# Side-chain replacements in a nanobody against BB_0367

The site on BB_0367, a putative phosphotransferase enzyme IIB component from Borreliaceae, posed a mixed chemical problem. A binder had to cover exposed hydrophobic side chains, satisfy the backbone groups of a strand, and accommodate nearby charges of both signs. All structures and effects described here were computed, not measured.

Target sequence: MADLEKINKIKVAEHIVECFGGIKNIKNIDKDLTRIKILVDSNSLVKRDDLTKNDNIIGTIKSNELTEVVINFEIIEDVYNKILYMMNEQKQ

Starting nanobody (VHH): QLQLVESGGGLVQAGGSMRLSCAASGSVSGYLMGWHRQAPGKQRELVAAIYRGSTRSDDSVKGRFTISRDNTKNTVYLQMNSLKVEDTAVYYCARINQGPYGANYWGQGTQVTVSS

Co-folded model of the target and the binder:
Amino acid sequence: MADLEKINKIKVAEHIVECFGGIKNIKNIDKDLTRIKILVDSNSLVKRDDLTKNDNIIGTIKSNELTEVVINFEIIEDVYNKILYMMNEQKQ
Amino acid sequence: QLQLVESGGGLVQAGGSMRLSCAASGSVSGYLMGWHRQAPGKQRELVAAIYRGSTRSDDSVKGRFTISRDNTKNTVYLQMNSLKVEDTAVYYCARINQGPYGANYWGQGTQVTVSS
Repeated sequence: MADLEKINKIKVAEHIVECFGGIKNIKNIDKDLTRIKILVDSNSLVKRDDLTKNDNIIGTIKSNELTEVVINFEIIEDVYNKILYMMNEQKQ
Repeated sequence: QLQLVESGGGLVQAGGSMRLSCAASGSVSGYLMGWHRQAPGKQRELVAAIYRGSTRSDDSVKGRFTISRDNTKNTVYLQMNSLKVEDTAVYYCARINQGPYGANYWGQGTQVTVSS
């Protein structure tokens, strides 16, 4: 039986990547206690309005070249690691 | 137009304890609430957060600072123990960003000064 919490985290990570224009648009990610900070190639592909359609995404903050996703901190580590994994898959 | 008012700051000896309060003019229940601090010449940093039934503290204060909330009083607390001189800062309560373009709500801050 799949862990429902784990499945939800994977869906959140995929939702973020989709809203940022796909994994190829993501150059770098970082995180703090409550935010995943994403640097992209093209800001025009980032759909901030769509990000908060997932209940685990509380809001977004735009800061210079970064878009920061404010997220339920219970899942932030797992969501961050899933996005990082997807980025590493693209490097092959 | 949520208003947040911090209180409880002041001067305390290193090794001492202090509890900060953040009174909100509206509900804090269900929101992501945080305590930030800003030392002179430094950027404001998040030190503790509470969301629904869970809390997190930054590694720099882990085990020493505890965030909590009383939803019936619309109040958020920061219990600070084993205070160090490097904890000296203005402490701000915040309701952390809501919505895709929402603003963070900040209090005015309360000064905490830890003397050696």

Numbering is sequential along each chain and follows no antibody scheme. At the start, binder Leu32 in CDR1 and several CDR2 residues gathered around target Phe73, while framework Leu46 lay against target Leu33 and Thr34. CDR3 ran along the target strand carrying Ile58 and Thr60 and reached the helix carrying Arg48, Asp49 and Thr52. Each variant was made from the current lead, initially this starting design, and compared with it.

## P100V and Y101F

In CDR3, Pro100 rested against target Arg48, Asp49 and Thr52, with backbone hydrogen bonds to Arg48 and Thr60. Binder Tyr101 contacted Arg48 and hydrogen-bonded to Asp49. With valine and phenylalanine in their places, predicted affinity fell. Val100 kept only its contact with Arg48, while Phe101 lay against target Arg48, Ile61 and Lys62 and paired its backbone with Thr60. Losing proline's rigid ring may have rearranged the loop, although neither replacement was isolated.

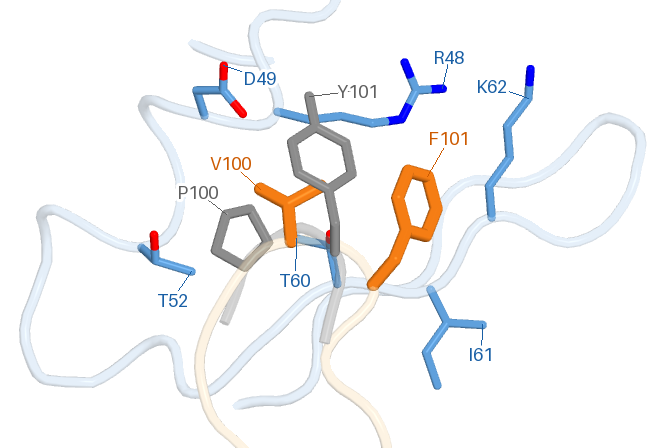
P100V and Y101F near target Arg48, Asp49 and Thr60, with old side chains in gray, new ones in orange and target residues in blue. The close-ups each come from a single predicted structure, whose polar contacts are dashed; a bond that most other predictions lack is treated as absent in the text.

## L32M

Leu32 in CDR1, which touched target Thr34 and Phe73, became methionine. The replacement was predicted to be harmless. Methionine kept both contacts and also reached target Val70, so either hydrophobic side chain seemed to fit. The lead retained leucine.

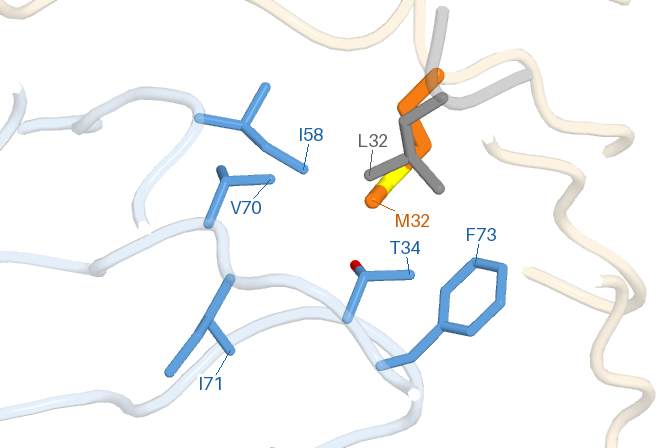
L32M beside target Thr34, Val70 and Phe73.

## R56M and N97S

Arg56 in CDR2 lay against target Leu33 and Phe73, and Asn97 in CDR3 grazed target Gly59. Replacing them with methionine and serine was predicted to be very harmful. The variant could not be placed reliably on the target, so no contacts explained the loss or showed which replacement caused it.

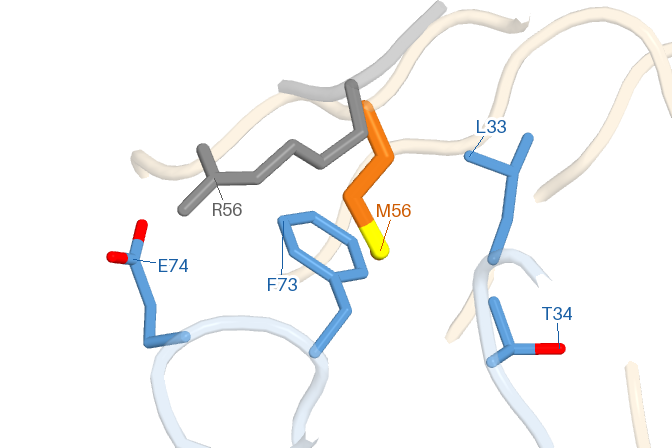
R56M laid onto the earlier design's pose, near target Leu33, Phe73 and Glu74.

## A103Y and N104M

Further along CDR3, Ala103 had no consistent partner, and Asn104 only brushed target Arg35 and Ile61. Predicted affinity rose when they became tyrosine and methionine, and this variant became the current lead. Met104 settled against Ile61, which Tyr103 touched lightly. Covering that hydrophobic side chain with methionine instead of a polar amide plausibly helped, but the gain belonged to the pair.

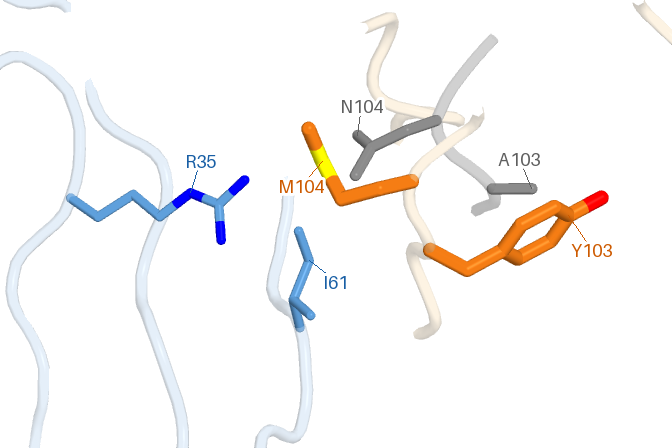
A103Y and N104M near target Arg35 and Ile61.

## R56E and S57D

In the new lead, binder Arg56 contacted target Phe73 and formed a salt bridge with Glu74, while binder Ser57 skimmed target Leu33. Making both CDR2 positions acidic lowered predicted affinity. Glu56 still met Phe73 and Asp57 stayed near Leu33, but the pose shifted. Repulsion between the added negative charges and Glu74 was a likely contributor.

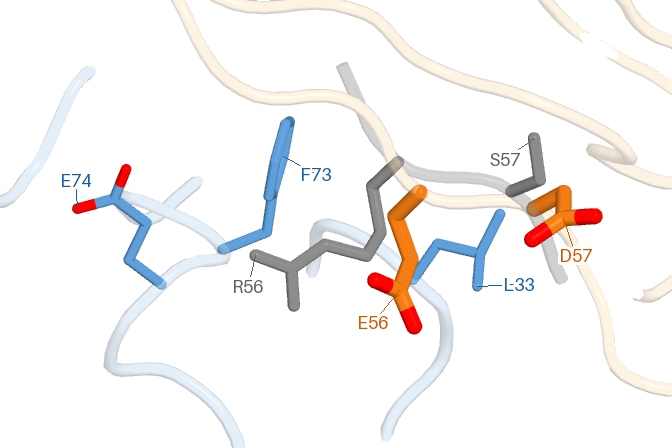
R56E and S57D with target Leu33, Phe73 and Glu74.

## Y51H and Y101V

Tyr51 in CDR2 spanned target Ile58 and Phe73, and Tyr101 in CDR3 engaged target Arg48 and Asp49. Their replacement by histidine and valine was predicted to be harmful. His51 kept both partners, whereas Val101 lost the hydrogen bond to Asp49 and scarcely reached Arg48 and Thr60. The smaller, more polar histidine may have covered its hydrophobic partners less well, or the branched valine may have strained the loop.

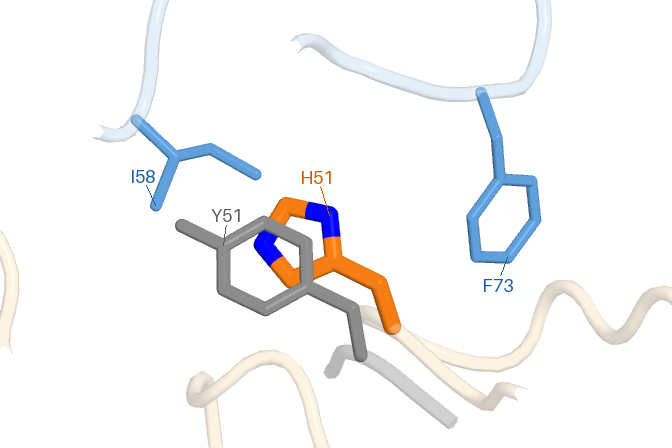
Y51H beside target Ile58 and Phe73.

## R56L and S57G

Leucine replaced binder Arg56, the partner of target Phe73 and Glu74, and glycine replaced Ser57 at the edge of target Leu33. Predicted affinity held steady, and the lead stayed as it was. Leu56 contacted Leu33 and Phe73, Gly57 had no regular partner, and binder Leu32 regained contact with Phe73. The salt bridge therefore looked dispensable, perhaps because hydrophobic contact made up for it.

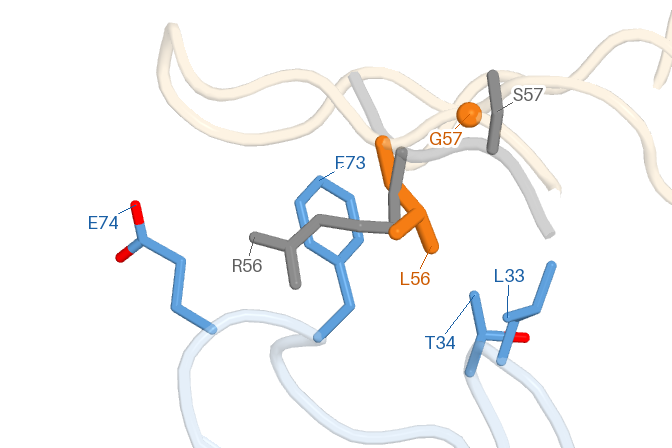
R56L and S57G near target Leu33, Phe73 and Glu74.

## S57Y

Binder Ser57, with its marginal contact to target Leu33, was next replaced alone by tyrosine. This was predicted to be harmless and was not carried forward. The ring hardly engaged Leu33 either, and target Phe73 gained binder Leu32 as a partner while losing Ser54. Position 57 seemed too peripheral to profit from extra bulk.

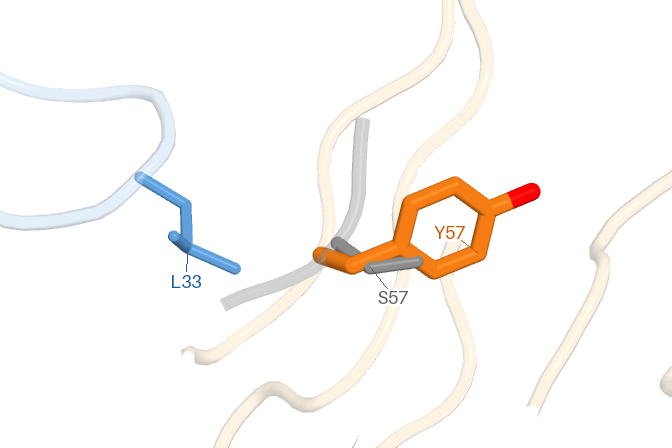
S57Y next to target Leu33.

## Y101N

Asparagine took the place of binder Tyr101, which lay across target Arg48 and Asp49 and hydrogen-bonded to the latter. Little changed in predicted affinity, and the lead kept tyrosine. Asn101 made only glancing contact with target Arg48 and Thr60. The ring and its hydrogen bond thus appeared inessential, so their removal alone was unlikely to explain the earlier losses.

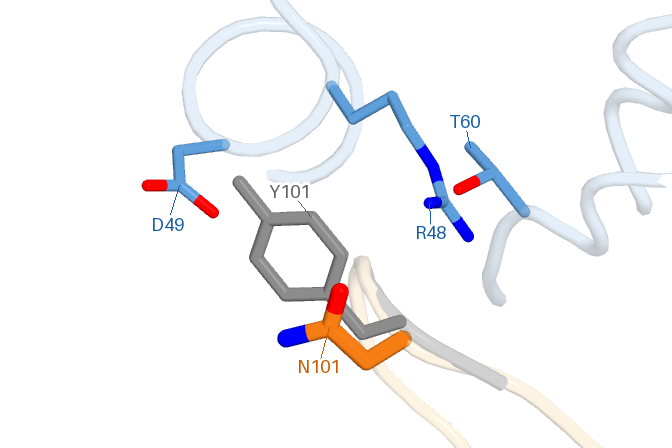
Y101N with target Arg48, Asp49 and Thr60.

## Q98L and P100I

In CDR3, Gln98 leaned on target Ile58, while Pro100 met target Asp49 and Thr52 and bonded through its backbone to Arg48 and Thr60. Predicted affinity fell sharply with leucine and isoleucine there. Leu98 still touched Ile58, and Ile100 kept the helix contacts and the bond to Thr60, but the backbone bond to Arg48 disappeared. Hydrophobic bulk apparently could not substitute for proline's backbone geometry, though Q98L may have contributed.

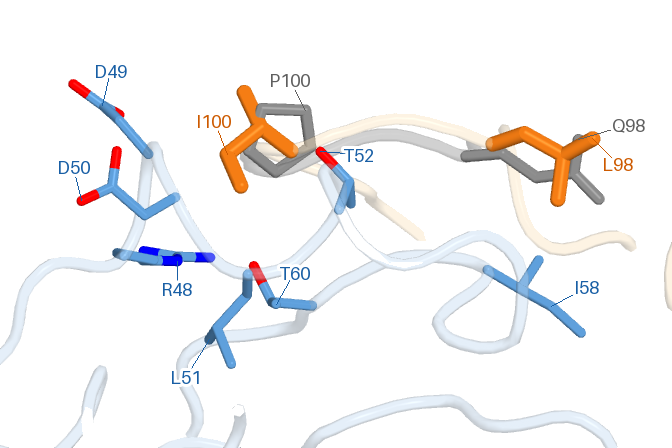
Q98L and P100I near target Arg48, Thr52, Ile58 and Thr60.

## S54G and R56K

Ser54 and Arg56 in CDR2 both touched target Phe73, and the arginine also paired with Glu74. Replacing them with glycine and lysine was predicted to be helpful, and both entered the current lead. Lys56 lay against target Leu33 and Phe73 without the salt bridge, while Gly54 only grazed Phe73. A slimmer side chain and a more flexible turn may have let CDR2 settle better, but their shares were not separated.

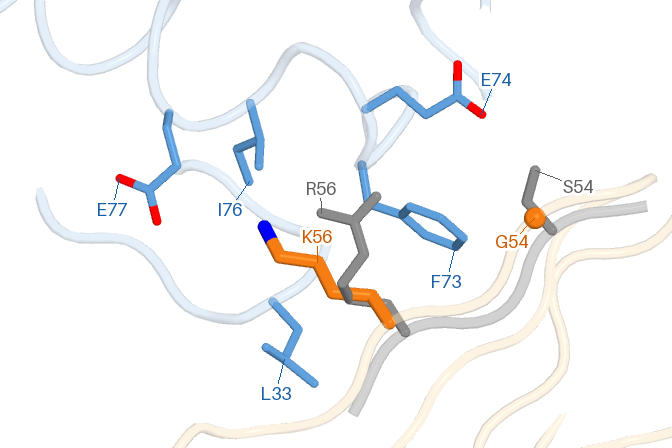
S54G and R56K beside target Leu33, Phe73 and Glu74.

## Y51M and K56W

Binder Tyr51 covered target Ile58 and Phe73, and Lys56 covered target Leu33 and Phe73. With methionine and tryptophan in these CDR2 positions, predicted affinity dropped steeply. No dependable pose emerged. Removing one ring beside Phe73 while adding a larger one nearby may have spoiled the fit, but there were no contacts to confirm this.

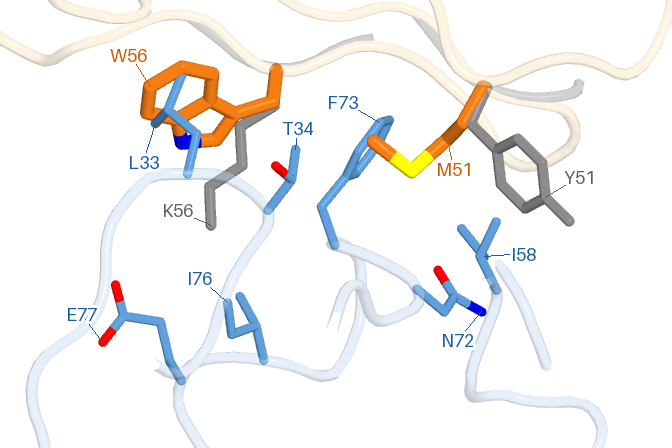
Y51M and K56W laid onto the earlier design's pose, near target Leu33, Ile58 and Phe73.

## G54S and K56G

Binder Gly54, at the fringe of target Phe73, returned to serine, and Lys56, against target Leu33 and Phe73, became glycine. The pair was predicted to be harmless and was not adopted. Ser54 contacted Phe73 and hydrogen-bonded to target Glu74, Gly56 made only faint contacts, and binder Asp58 lost its contact with Leu33. A long side chain at position 56 seemed unnecessary, at least with serine at 54.

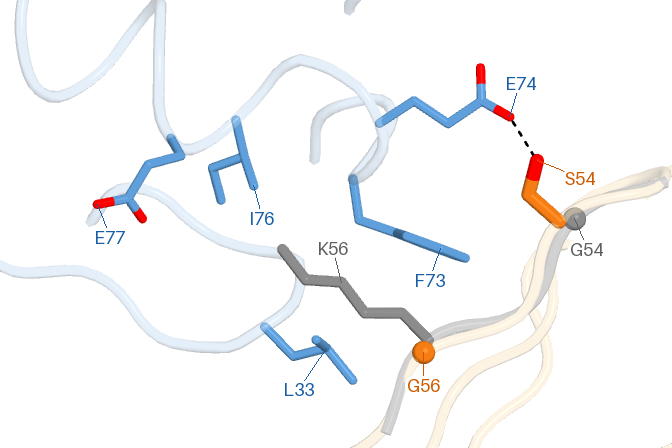
G54S and K56G with target Leu33, Phe73 and Glu74.

## Q98M and P100Y

Methionine replaced binder Gln98 beside target Ile58, and tyrosine replaced Pro100, which touched the target helix and bonded to Arg48 and Thr60. A large fall in predicted affinity followed. Met98 stayed on Ile58, but Tyr100 lost Thr52 and the backbone bond to Arg48. Binder Tyr101 also let go of target Asp49, as did binder Ile96 of target Ile61, suggesting that the disturbance spread through CDR3.

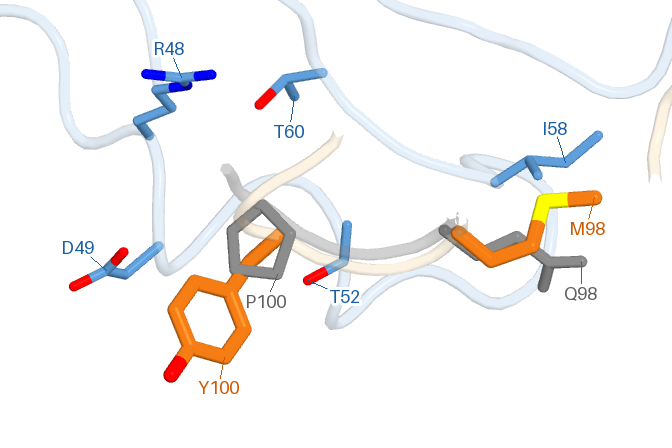
Q98M and P100Y near target Arg48, Asp49, Ile58 and Thr60.

## D58Y

Asp58 in CDR2, which rested on target Leu33, became tyrosine. The replacement was predicted to be harmful. Tyr58 touched the same leucine, so the contacts did not explain the result. An aromatic ring beside a hydrophobic residue evidently offered no automatic advantage.

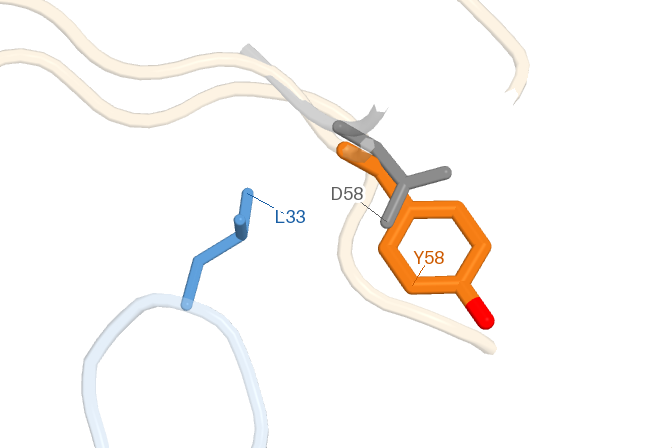
D58Y beside target Leu33.

## Y101F and G102P

In CDR3, Tyr101 engaged target Arg48 and Asp49, and Gly102 paired its backbone with target Thr60. Introducing phenylalanine and proline was predicted to be very harmful. Phe101 kept only Arg48, and Pro102 pressed against target Gly59 and Thr60 without the hydrogen bond. Binder Gly99 also lost its bond to Thr60, and Pro100 its bond to Arg48. Proline lacks an amide hydrogen and restricts the backbone, so it probably disrupted the strand pairing, although it was not tested alone.

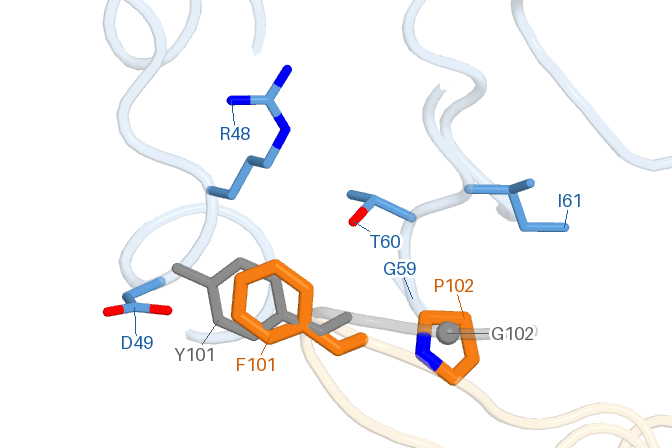
Y101F and G102P with target Arg48, Asp49, Gly59 and Thr60.

## N97G

Asn97 in CDR3, which had no persistent target contact in the current lead, was reduced to glycine. Predicted affinity rose, and the replacement was carried forward. Gly97 lightly touched target Gly59, Ile61 and Val70, and framework His36 gained a hydrogen bond to target Arg35, although binder Ile96 left Ile61. Removing the side chain may have allowed a closer approach or an easier backbone conformation.

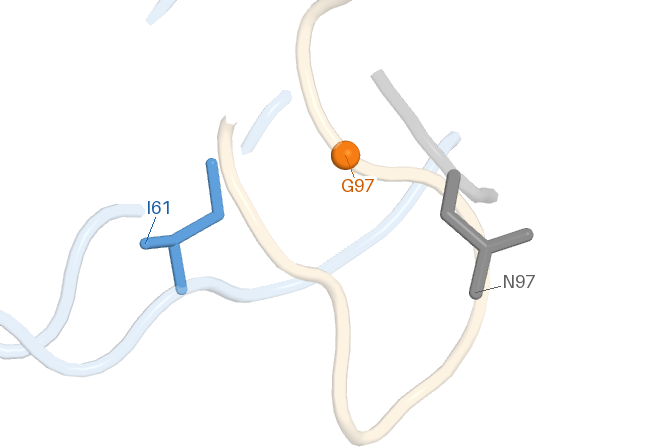
N97G near target Ile61.

## L32F and G99H

Leu32 in CDR1 touched target Thr34, and Gly99 in CDR3 formed backbone hydrogen bonds with target Ile58 and Thr60. Enlarging them to phenylalanine and histidine caused a steep fall in predicted affinity. The variant had no trustworthy pose. Histidine may have crowded the strand pairing, but a clash from phenylalanine was also possible.

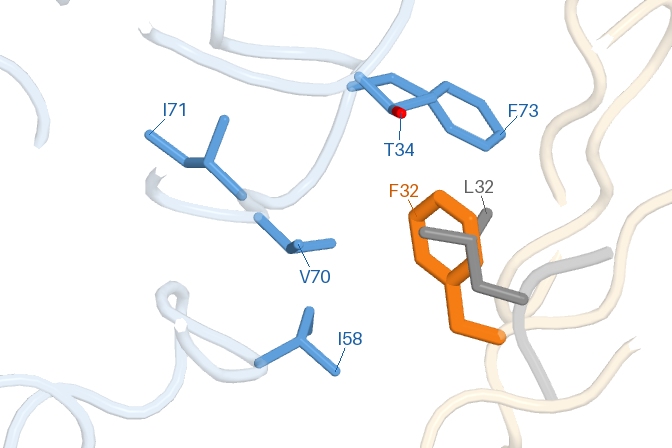
L32F with target Thr34, Val70 and Phe73.

## Q98M

Binder Gln98, lying against target Ile58, was replaced by methionine alone. Predicted affinity was essentially unchanged, and glutamine stayed. Met98 preserved the contact, and binder Leu32 picked up target Phe73. This tolerance pointed to P100Y as the likely cause of the loss when the two were combined, although that variant came from an earlier lead.

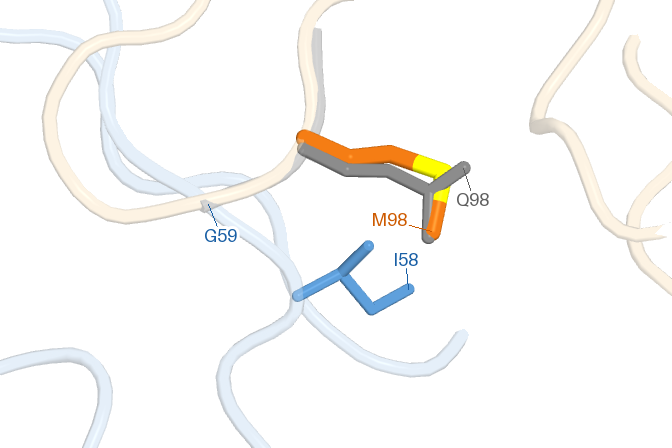
Q98M beside target Ile58 and Gly59.

## The design with S54G, R56K, N97G, A103Y and N104M

The best design overall was the lead established by N97G. Its predicted affinity was far above that of the start, and its interface was modelled with confidence.

Final sequence: QLQLVESGGGLVQAGGSMRLSCAASGSVSGYLMGWHRQAPGKQRELVAAIYRGGTKSDDSVKGRFTISRDNTKNTVYLQMNSLKVEDTAVYYCARIGQGPYGYMYWGQGTQVTVSS

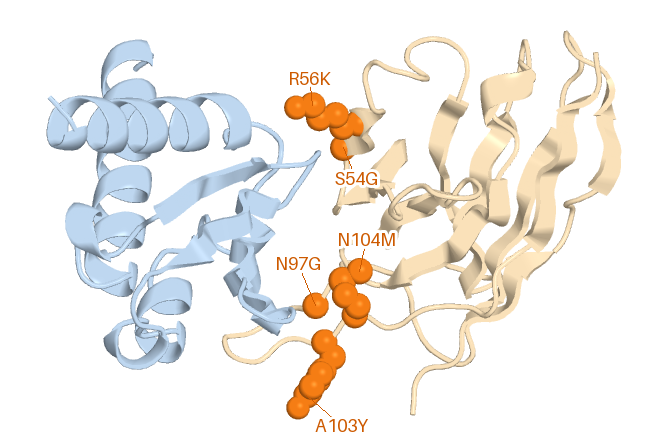
The whole final complex, with the target in pale blue, the binder in pale orange and side chains that differ from the start as orange spheres.

## What this target wants from a binder

The predictions favored a CDR3 that paired its backbone with target Ile58 and Thr60 through Gly99 and Gly102, with Pro100 holding the loop against the target helix. Every variant that altered one of these three binder residues lost predicted affinity, though each carried a second replacement. Nearby, the predictions favored glycine at 97 and the Tyr103 and Met104 pair at target Ile61. Binder position 98 accepted glutamine or methionine, and 101 accepted tyrosine or asparagine.

Around target Leu33, Thr34 and Phe73, the favored binder had leucine or methionine at 32, Tyr51, Gly54 together with Lys56, and aspartate rather than tyrosine at 58. Support for Tyr51 came only from paired replacements. Position 56 also tolerated leucine or glycine in suitable pairs and needed no salt bridge.

The predictions argued against an acidic pair at binder positions 56 and 57, the combinations R56M with N97S and Y51M with K56W, and added bulk or rigidity at the strand-pairing glycines. Overall, they favored keeping the CDR3 backbone hydrogen bonds intact and adding hydrophobic cover beside them.